# Nanobody design against glucose 1-dehydrogenase

The target was glucose 1-dehydrogenase from Pseudomonadota.

Target sequence: MDRLAGKVALVTGGARGIGEGIVRRFVAEGAKVMITDILDAEGQALADELGAAAQFVHHDVTSAEEWAAAIAATEAAFGMLDTLVNNAGVLFFSGFEQYTPQQIDTLIDVNLKGVILGCQLAIPAIERAGGGAIVNMSSADGIAGANAVSVYCATKFAVRGLTKALALELGPRKIRVNSIHPGGIFTPLANPMNVTKEVYDRNYWIYPAQYAGEPKDIAAAAAYLASEDARYCMGTELSVDGGMNAGHYYMGLPGSPTPPAA

Starting nanobody, numbered sequentially along the chain: QVQLVESGGGLVQAGGSLRLSCAASGSTLIFSMMGWYRQAPGKQRDFLAVILIGGPAWYADSVKGRFTISRDNAKNTAYLQMNSLKVEDTAVYYCAAARVLSDEDHYWGQGTQVTVSS

Modelled complex:
Amino acid sequence: MDRLAGKVALVTGGARGIGEGIVRRFVAEGAKVMITDILDAEGQALADELGAAAQFVHHDVTSAEEWAAAIAATEAAFGMLDTLVNNAGVLFFSGFEQYTPQQIDTLIDVNLKGVILGCQLAIPAIERAGGGAIVNMSSADGIAGANAVSVYCATKFAVRGLTKALALELGPRKIRVNSIHPGGIFTPLANPMNVTKEVYDRNYWIYPAQYAGEPKDIAAAAAYLASEDARYCMGTELSVDGGMNAGHYYMGLPGSPTPPAA
Amino acid sequence: QVQLVESGGGLVQAGGSLRLSCAASGSTLIFSMMGWYRQAPGKQRDFLAVILIGGPAWYADSVKGRFTISRDNAKNTAYLQMNSLKVEDTAVYYCAAARVLSDEDHYWGQGTQVTVSS
């Protein structure tokens, strides 16, 4: 069944990676999608590939003006907007004391302020549509911390808290708000040196799945949360992390993973 | 401006060892991946090894068991320990590094010559 038939979604960071996976899945399930990103060539190419079901608009999520323009473009193209996916994000690995003020600003502005602005500015359009859903991309690092990504963790924990507060405020107004918490996902962004998936998966031997996830794994979760099947999900944290945050292994006990051959 | 500078190359006899270093400057960021490639005269640049920020490493079959990649994140430096060198290992060795998320930034060093004599 086309679970998203009649829905119109705006997906930030939709030009590649997880965002592209979400866009493709939403179109495959019957949605119309406004793809937004700063990656104009990739975003337009994806829209061209998907035909009448998708369009692309340039969108810096830190800009309230560009949010207003992206929402207006969505309503102009498809007649409504009832689904928002806040997927755009940035990650910097650093020792905590080594982050520059500019790096800190970028993390907060993209990962947190961009989500806040998107939620604020999309609400009127979603209400015009008669209600709908907001899906906020957090991270496994928004539930448990990881060293070398301290400021990123702070932003992803904050997105989780925002999601819960907005679920309470917007539920009576027929808008559901939920977050997704991906683990390691094999994407061009996470694999800038273009190693094979087999090589990349060796990094994940210590987790239950023992391989990195793919954009389609996250896209399935996003499609569920955007659909009427998720009508009772309000303020939920959907982990799609291959078991990364399920707990710890005691090595040598049943189920303990074995390091891959060198 | 990010710069990668390789060092530790030179002339070595077959069966010998060298340790290459790749120091990064111009950024406080820890790279998600650091790696080594080489290019022999008249050949394409070949992948040798990559090491992820958390320490896992992967090697091309041609060097597995002989080469070891490591990194010191505090110094923003990657190393390649090359043992049991063969004449076929003669090449210019390049360091590469990548950042994650938002842009696909790949950085290359200028290269360091390794010459293995028989």
């Amino acid at each position: 069944m086309d679970r998203l038939a009649g829905k119109v979604a705006l997906v930030t960071g939709g030009a590649r990676g997880i965002g592209e996976g979400i866009v493709r899945r939403f179109v495959a399930e019957g949605a119309k999608v406004m793809i937004t990103d700063i990656l104009d060539a990739e975003g337009q190419a994806l829209a061209d590939e998907l035909g009448a079901a998708a369009q692309f608009v340039h969108h810096d999520v830190t800009s309230a003006e560009e949010w207003a323009a992206a929402i207006a473009a969505t309503e102009a193209a498809f007649g409504m907007l009832d689904t928002l996916v806040n997927n755009a994000g940035v990650l910097f690995f650093s020792g905590f004391e080594q982050y520059t003020p500019q790096q800190i600003d970028t993390l907060i502005d993209v990962n947190l302020k961009g989500v806040i602005l998107g939620c604020q500015l999309a609400i009127p359009a979603i209400e015009r549509a008669g209600g709908g859903a907001i899906v906020n991309m957090s991270s496994a690092d928004g539930i448990a911390g990881a060293n070398a990504v301290s400021v990123y963790c702070a932003t992803k924990f904050a997105v989780r808290g925002l999601t819960k507060a907005l679920a309470l405020e917007l539920g009576p107004r027929k808008i559901r708000v939920n977050s997704i918490h991906p683990g390691g996902i094999f994407t061009p962004l996470a694999n800038p040196m273009n190693v094979t998936k087999e090589v990349y998966d060796r990094n994940y031997w210590i987790y239950p799945a023992q391989y990195a996830g793919e954009p389609k794994d996250i896209a399935a979760a996003a499609a569920y949360l955007a659909s009427e099947d998720a009508r009772y999900c309000m303020g939920t944290e959907l982990s799609v992390d291959g078991g990364m945050n399920a707990g710890h292994y005691y090595m040598g006990l049943p189920g303990s993973p074995t390091p891959p051959a060198a | 401006q990010v710069q990668l500078v390789e060092s530790g190359g030179g002339l070595v006899q077959a069966g010998g060892s060298l340790r290459l270093s790749c120091a990064a400057s111009g950024s406080t960021l820890i790279f998600s991946m650091m790696g080594w490639y080489r290019q022999a005269p008249g050949k394409q640049r070949d992948f040798l090894a990559v090491i992820l920020i958390g320490g896992p490493a992967w090697y091309a079959d041609s060097v597995k068991g002989r080469f070891t990649i490591s990194r010191d994140n505090a110094k923003n430096t990657a190393y390649l320990q090359m043992n049991s060198l063969k004449v076929e290992d003669t090449a210019v060795y390049y360091c590469a590094a990548a950042r994650v998320l938002s842009d696909e930034d790949h950085y290359w060093g200028q290269g360091t010559q390794v010459t293995v004599s028989s």

Nothing was measured in the lab, so every structure and outcome here is a computational prediction.

## CDR2 and the target's Tyr200 helix

Trial 1 applied I53L/A57Y/R99F to the starting design. In the binder's CDR2, Ile53 rested against target Phe93 and Ala57 grazed target Arg202, while Arg99 in CDR3 had no consistent partner. Predicted affinity was lower, and the starting design remained the incumbent. The variant could not be placed reliably on the target. A reshaped side chain beside Phe93 or a bulky ring near Arg202 may have fitted poorly, but the substitutions could not be judged separately.

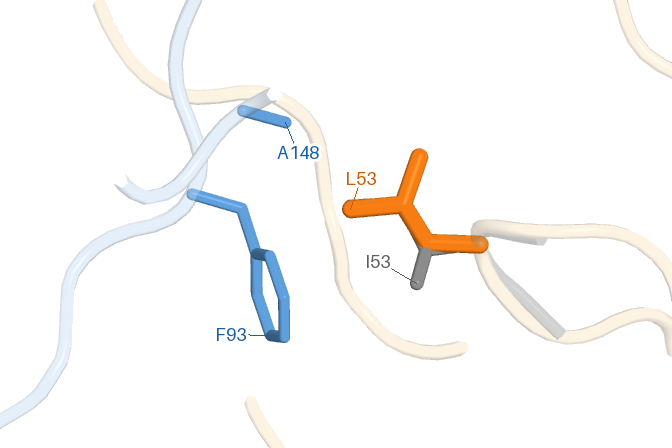
I53L near target Phe93 and Ala148, overlaid on the earlier pose, with the old side chain gray, the new one orange and target residues blue. Throughout, dashed lines are the polar contacts of just the one model drawn; only those that persist from model to model count as bonds in the text.

Trial 2 made the single substitution L52F in CDR2, where the leucine lay against target Asn203. This was predicted to improve binding, and the variant became the incumbent. Phe52 kept Asn203 and also reached target Tyr200, suggesting that a broad aromatic ring covered this helix better than leucine did. Elsewhere, binder Trp58 picked up target Pro260 and Ala262, and binder Asp103 formed a salt bridge with target Arg16.

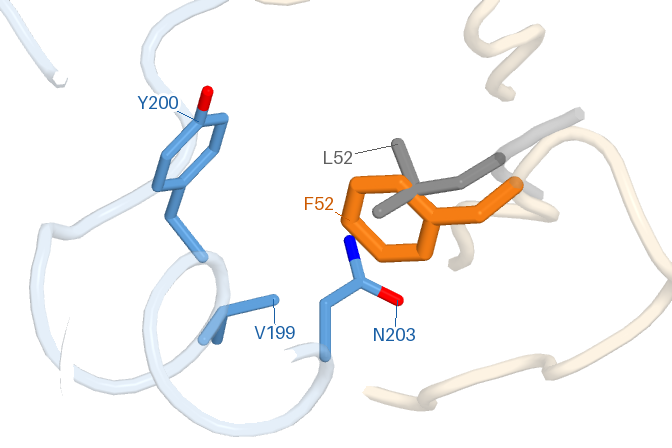
L52F beside target Val199, Tyr200 and Asn203.

Trial 3 combined F52N/I53E/E104D. Binder Phe52 covered target Tyr200 and Asn203, Ile53 met target Phe93, and Glu104 in CDR3 only brushed target Arg16. The variant was expected to be a much weaker binder, so the incumbent stayed. No dependable binding mode emerged. Putting an amide and a carboxylate against aromatic surfaces probably sacrificed hydrophobic contact and made burial costly, although the shorter acid at 104 may also have contributed.

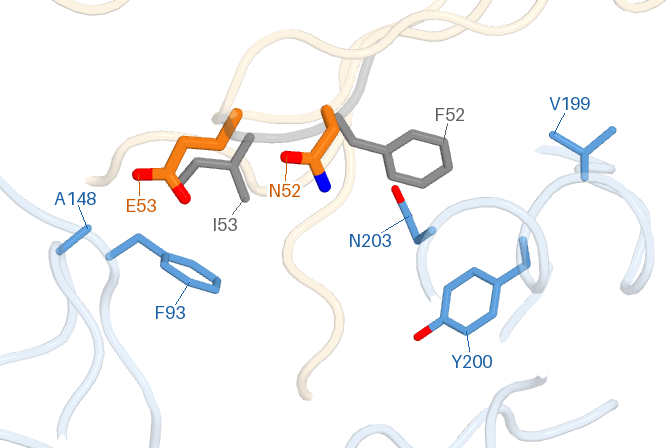
F52N/I53E overlaid on the earlier pose, with target Phe93, Ala148, Val199, Tyr200 and Asn203.

## CDR1, the target's Phe93 loop and the flanking contacts

Trial 4 introduced L29S/I30L in CDR1. Binder Leu29 sat against target Phe92 and Gln103. Ile30 touched target Phe93 and Ser94, and its backbone hydrogen-bonded to that of Phe93. The pair was predicted to impair binding and was dropped. The model left the variant's position uncertain. Serine gives up most of leucine's nonpolar surface, making L29S a likelier cause than the conservative I30L, though this trial did not separate them.

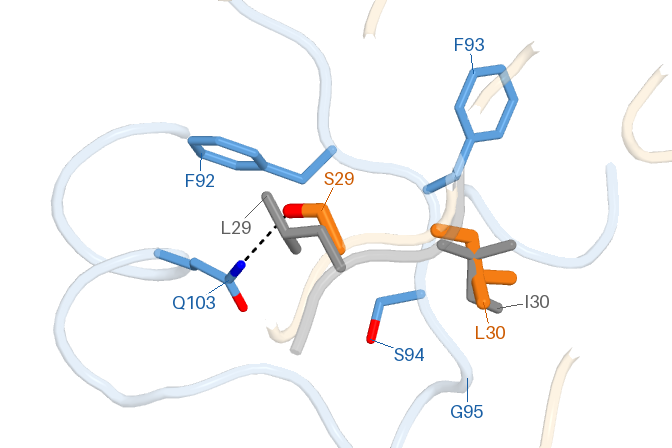
L29S/I30L with target Phe92, Phe93, Ser94, Gly95 and Gln103.

Trial 5 paired I30N/W58Y. Binder Ile30 made the backbone hydrogen bond and nonpolar contact at target Phe93 and Ser94, while Trp58 in CDR2 spread across target Val199, Arg202, Pro260 and Ala262. Predicted affinity was far lower, leaving the incumbent in place. There was no trustworthy complex to inspect. Either a polar side chain beside Phe93 or a smaller ring at 58 could have been responsible.

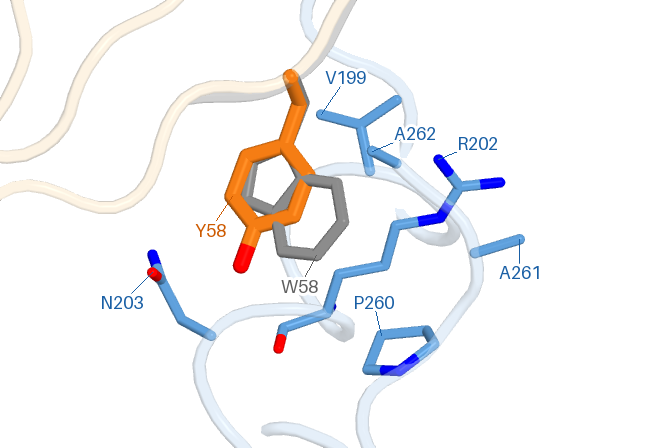
W58Y overlaid on the earlier pose, among target Val199, Arg202, Asn203, Pro260, Ala261 and Ala262.

Trial 6 tested W58Y alone, replacing the same tryptophan that spanned target Val199, Arg202, Pro260 and Ala262. Predicted affinity was essentially unchanged, and the incumbent was retained. Tyr58 held Val199 and Arg202 but no longer reached Pro260 or Ala262, so those outer contacts appeared dispensable. This also pointed to I30N as the main liability in trial 5, unless the two substitutions were harmful only together.

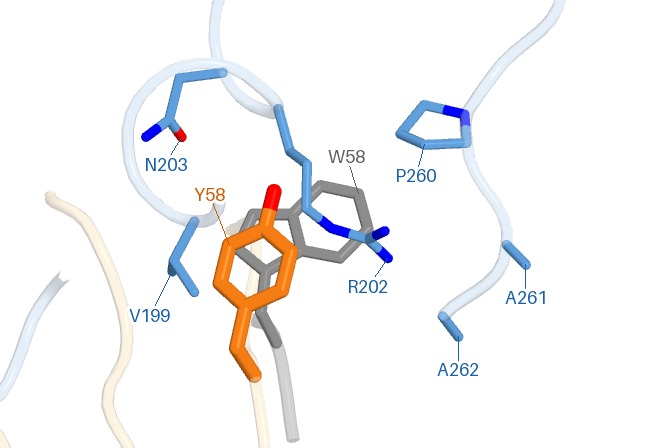
W58Y with target Val199, Arg202, Asn203, Pro260, Ala261 and Ala262.

Trial 7 made S32R/F52L/L101S, one substitution in each CDR. Binder Ser32 touched target Phe93, Phe52 lay on target Tyr200 and Asn203, and Leu101 also met Tyr200. The result was expected to be a weaker binder and was set aside. Arg32 kept Phe93 and reached Tyr200 with a hydrogen bond, but Leu52 shifted to target Val195 and Val199, and Ser101 found no lasting partner. Binder Val50 gained target Met193, while Trp58 and Lys64 lost their contacts with the target's C-terminal tail. In line with trial 2, removing the ring at 52 plausibly cost more than the new hydrogen bond returned.

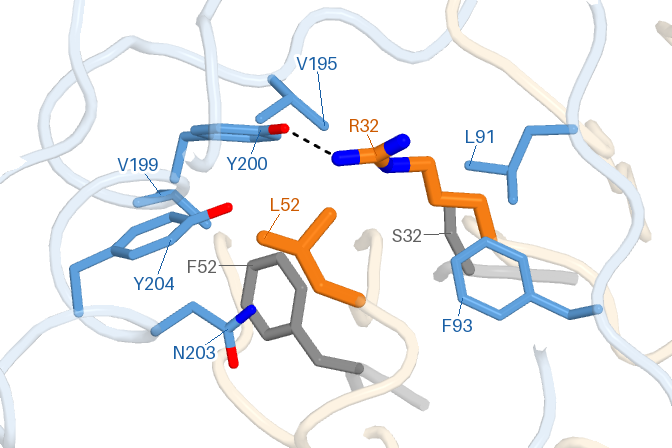
S32R/F52L with target Leu91, Phe93, Val195, Val199, Tyr200, Asn203 and Tyr204.

Trial 8 made L29G on its own, at the CDR1 leucine that leaned on target Phe92 and Gln103. Predicted affinity was lower, and the incumbent stood. The variant did not settle into a credible pose. Glycine removes the side chain and loosens the backbone, and either could matter. Together with trial 4, the result suggested that position 29 needed nonpolar bulk against Phe92.

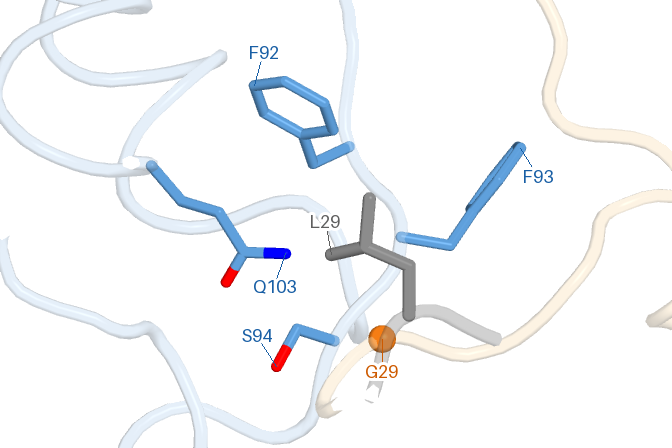
L29G near target Phe92, Phe93, Ser94 and Gln103.

Trial 9 brought I30P/G35N into CDR1. Binder Ile30 was backbone-bonded to target Phe93 and also touched Ser94, while Gly35 was only in glancing contact with target Met193. These substitutions were predicted to impair binding and were not kept. The docking arrangement was unresolved. Proline lacks a backbone NH and restricts loop shape, so it may have disturbed the pairing with Phe93. Asparagine at 35 could equally have crowded the space near Met193.

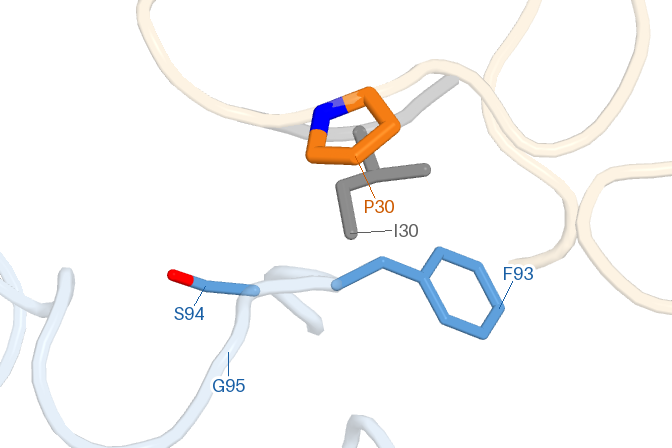
I30P overlaid on the earlier pose, beside target Phe93, Ser94 and Gly95.

## CDR3, the target's Met193 loop and the interface rim

Trial 10 combined S32I/A97I/D103L. Binder Ser32 contacted target Phe93, Ala97 skimmed target Met193, and Asp103 formed a salt bridge with target Arg16 while touching Leu189. Predicted affinity was much lower, so nothing carried forward. No convincing complex was produced. Leucine could not have kept the salt bridge, and the isoleucines added branched bulk where small residues had been. Any of these might explain the drop.

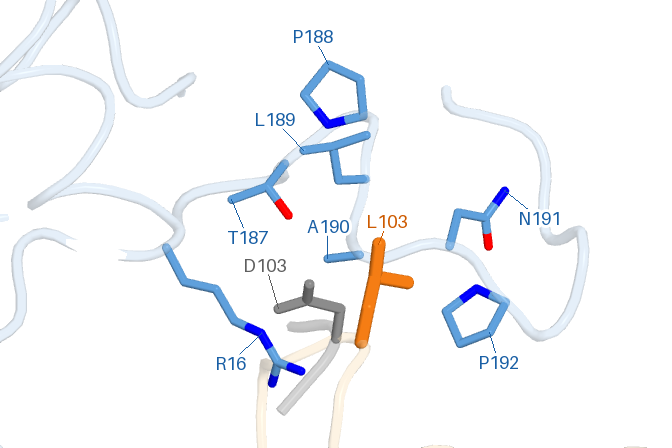
D103L overlaid on the earlier pose, with target Arg16 and the stretch from Thr187 to Pro192.

Trial 11 made only A97V, at the base of CDR3, where the alanine was just within reach of target Met193. The variant was expected to bind about as well as the incumbent, which stayed. Val97 made the same marginal contact. The position apparently had room for a slightly larger branched side chain but gained nothing from it.

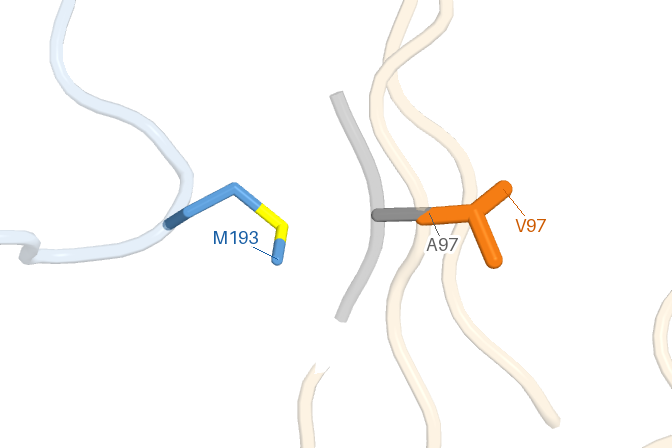
A97V next to target Met193.

Trial 12 introduced Y59R/L101G. Binder Tyr59 in CDR2 had no persistent target contact, and Leu101 in CDR3 rested on target Tyr200. The variant was expected to be a stronger binder and took over as the incumbent. Arg59 hydrogen-bonded to the backbone of target Ala262, while Gly101 lay lightly against target Leu189. Binder Phe47 and Val50 gained target Met193, and Pro56 gained target Asn203. Meanwhile Trp58 lost Pro260 and Ala262, and Lys64 lost its hydrogen bond to Ala262. Arginine may have taken over the hold on the tail, and glycine may have let CDR3 settle differently, but neither was tested alone.

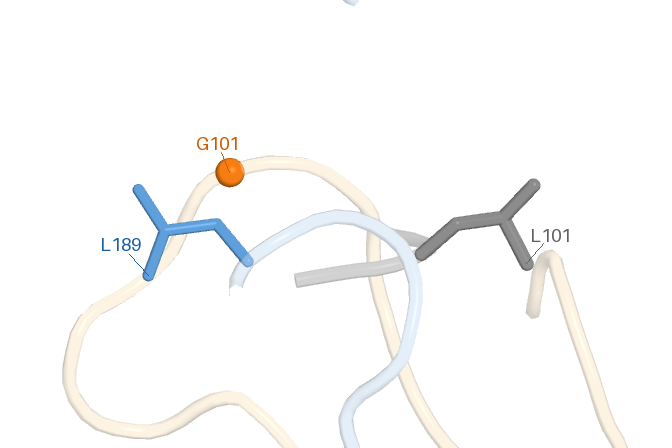
L101G beside target Leu189, with the two binders superposed.

Trial 13 made A98L/S102A in CDR3. Binder Ala98 sat against target Pro192, and Ser102 had no regular partner. The change was predicted to impair binding, and the incumbent was kept. Leu98 left Pro192 and only grazed target Met193, while Ala102 still made no steady contact. Binder Met33 lost target Tyr200, and Phe47 lost target Met193 and Val195, although Ala96 gained Met193 and Lys64 regained its hydrogen bond to target Ala262. Leucine was perhaps too large for the spot beside Pro192 and displaced the surrounding contacts, though S102A could not be ruled out.

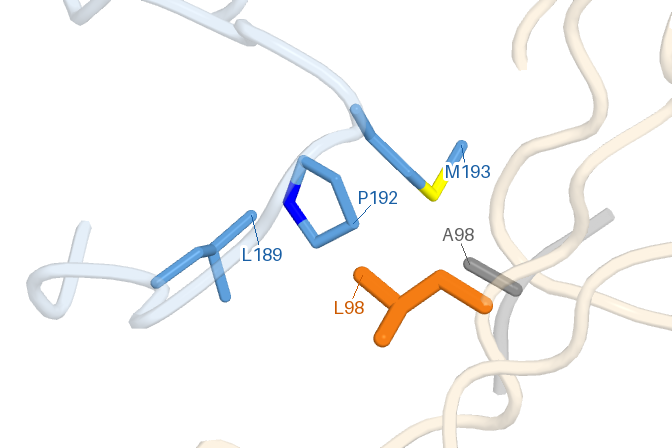
A98L with target Leu189, Pro192 and Met193.

Trial 14 applied I30L/P56V/S102I across the three CDRs. Binder Ile30 touched target Phe93 and Ser94 and shared a backbone hydrogen bond with Phe93, Pro56 met target Asn203, and Ser102 had no stable contact. Predicted affinity was much higher, and this variant became the incumbent. Leu30 preserved the isoleucine's interactions, reinforcing the suspicion of L29S in trial 4. Val56 added target Arg202, and Ile102 reached target Phe92. The salt bridge to target Arg16 passed from binder Asp103 to Glu104, which also came close to the like-charged target Glu42. Binder His106 gained target Met193, while Val100 lost target Leu91 and Thr28 lost its hydrogen bond to target Gln98. The added nonpolar contact at 56 and 102 was a plausible source of the gain, but no substitution was isolated.

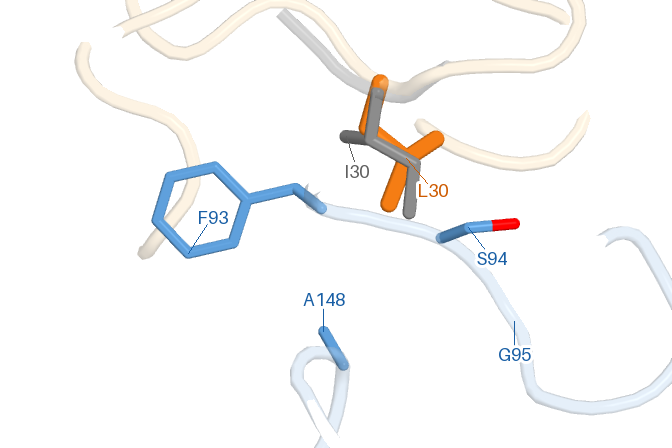
I30L beside target Phe93, Ser94, Gly95 and Ala148.

## The complex and the target's preferences

The best design came from trial 14 and differed from the start by I30L/L52F/P56V/Y59R/L101G/S102I. Its interface was modelled with confidence, and its predicted affinity was far higher than that of the starting nanobody.

Final sequence: QVQLVESGGGLVQAGGSLRLSCAASGSTLLFSMMGWYRQAPGKQRDFLAVIFIGGVAWRADSVKGRFTISRDNAKNTAYLQMNSLKVEDTAVYYCAAARVGIDEDHYWGQGTQVTVSS

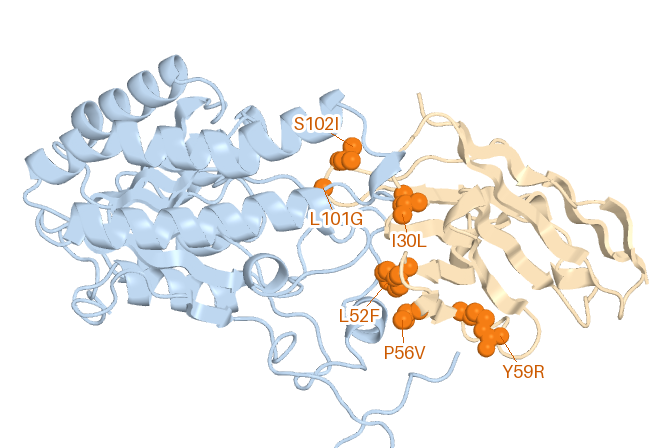
The whole final complex, with the target pale blue, the binder pale orange and the side chains that differ from the start shown as orange spheres.

The predictions favored nonpolar coverage of target Phe92 and Phe93. That meant leucine at binder position 29, leucine or isoleucine at 30 with its backbone hydrogen bond intact, and isoleucine at 53 and 102. On the target helix from Val199 to Asn203, they favored phenylalanine at 52, the only gain traced to a single substitution. Valine at 56 suited the same surface, and either tryptophan or tyrosine served at 58.

Target Met193 was surrounded by binder Met33, Tyr37, Phe47, Val50 and His106, none of which was varied. Nearby, the predictions favored small residues: alanine at 98 against target Pro192, and glycine at 101, whose backbone hydrogen-bonded to that of target Leu189 in the final model. At the rim, the best design paired a CDR3 acid with target Arg16 and binder Arg59 with the backbone of target Ala262.

The changes to avoid, according to the predictions, were loss of the side chain at 29, polar residues at 30, 52 or 53, proline at 30, and extra bulk at 98. Apart from L29G, these were seen only in combination with other substitutions, so those warnings remained inferences.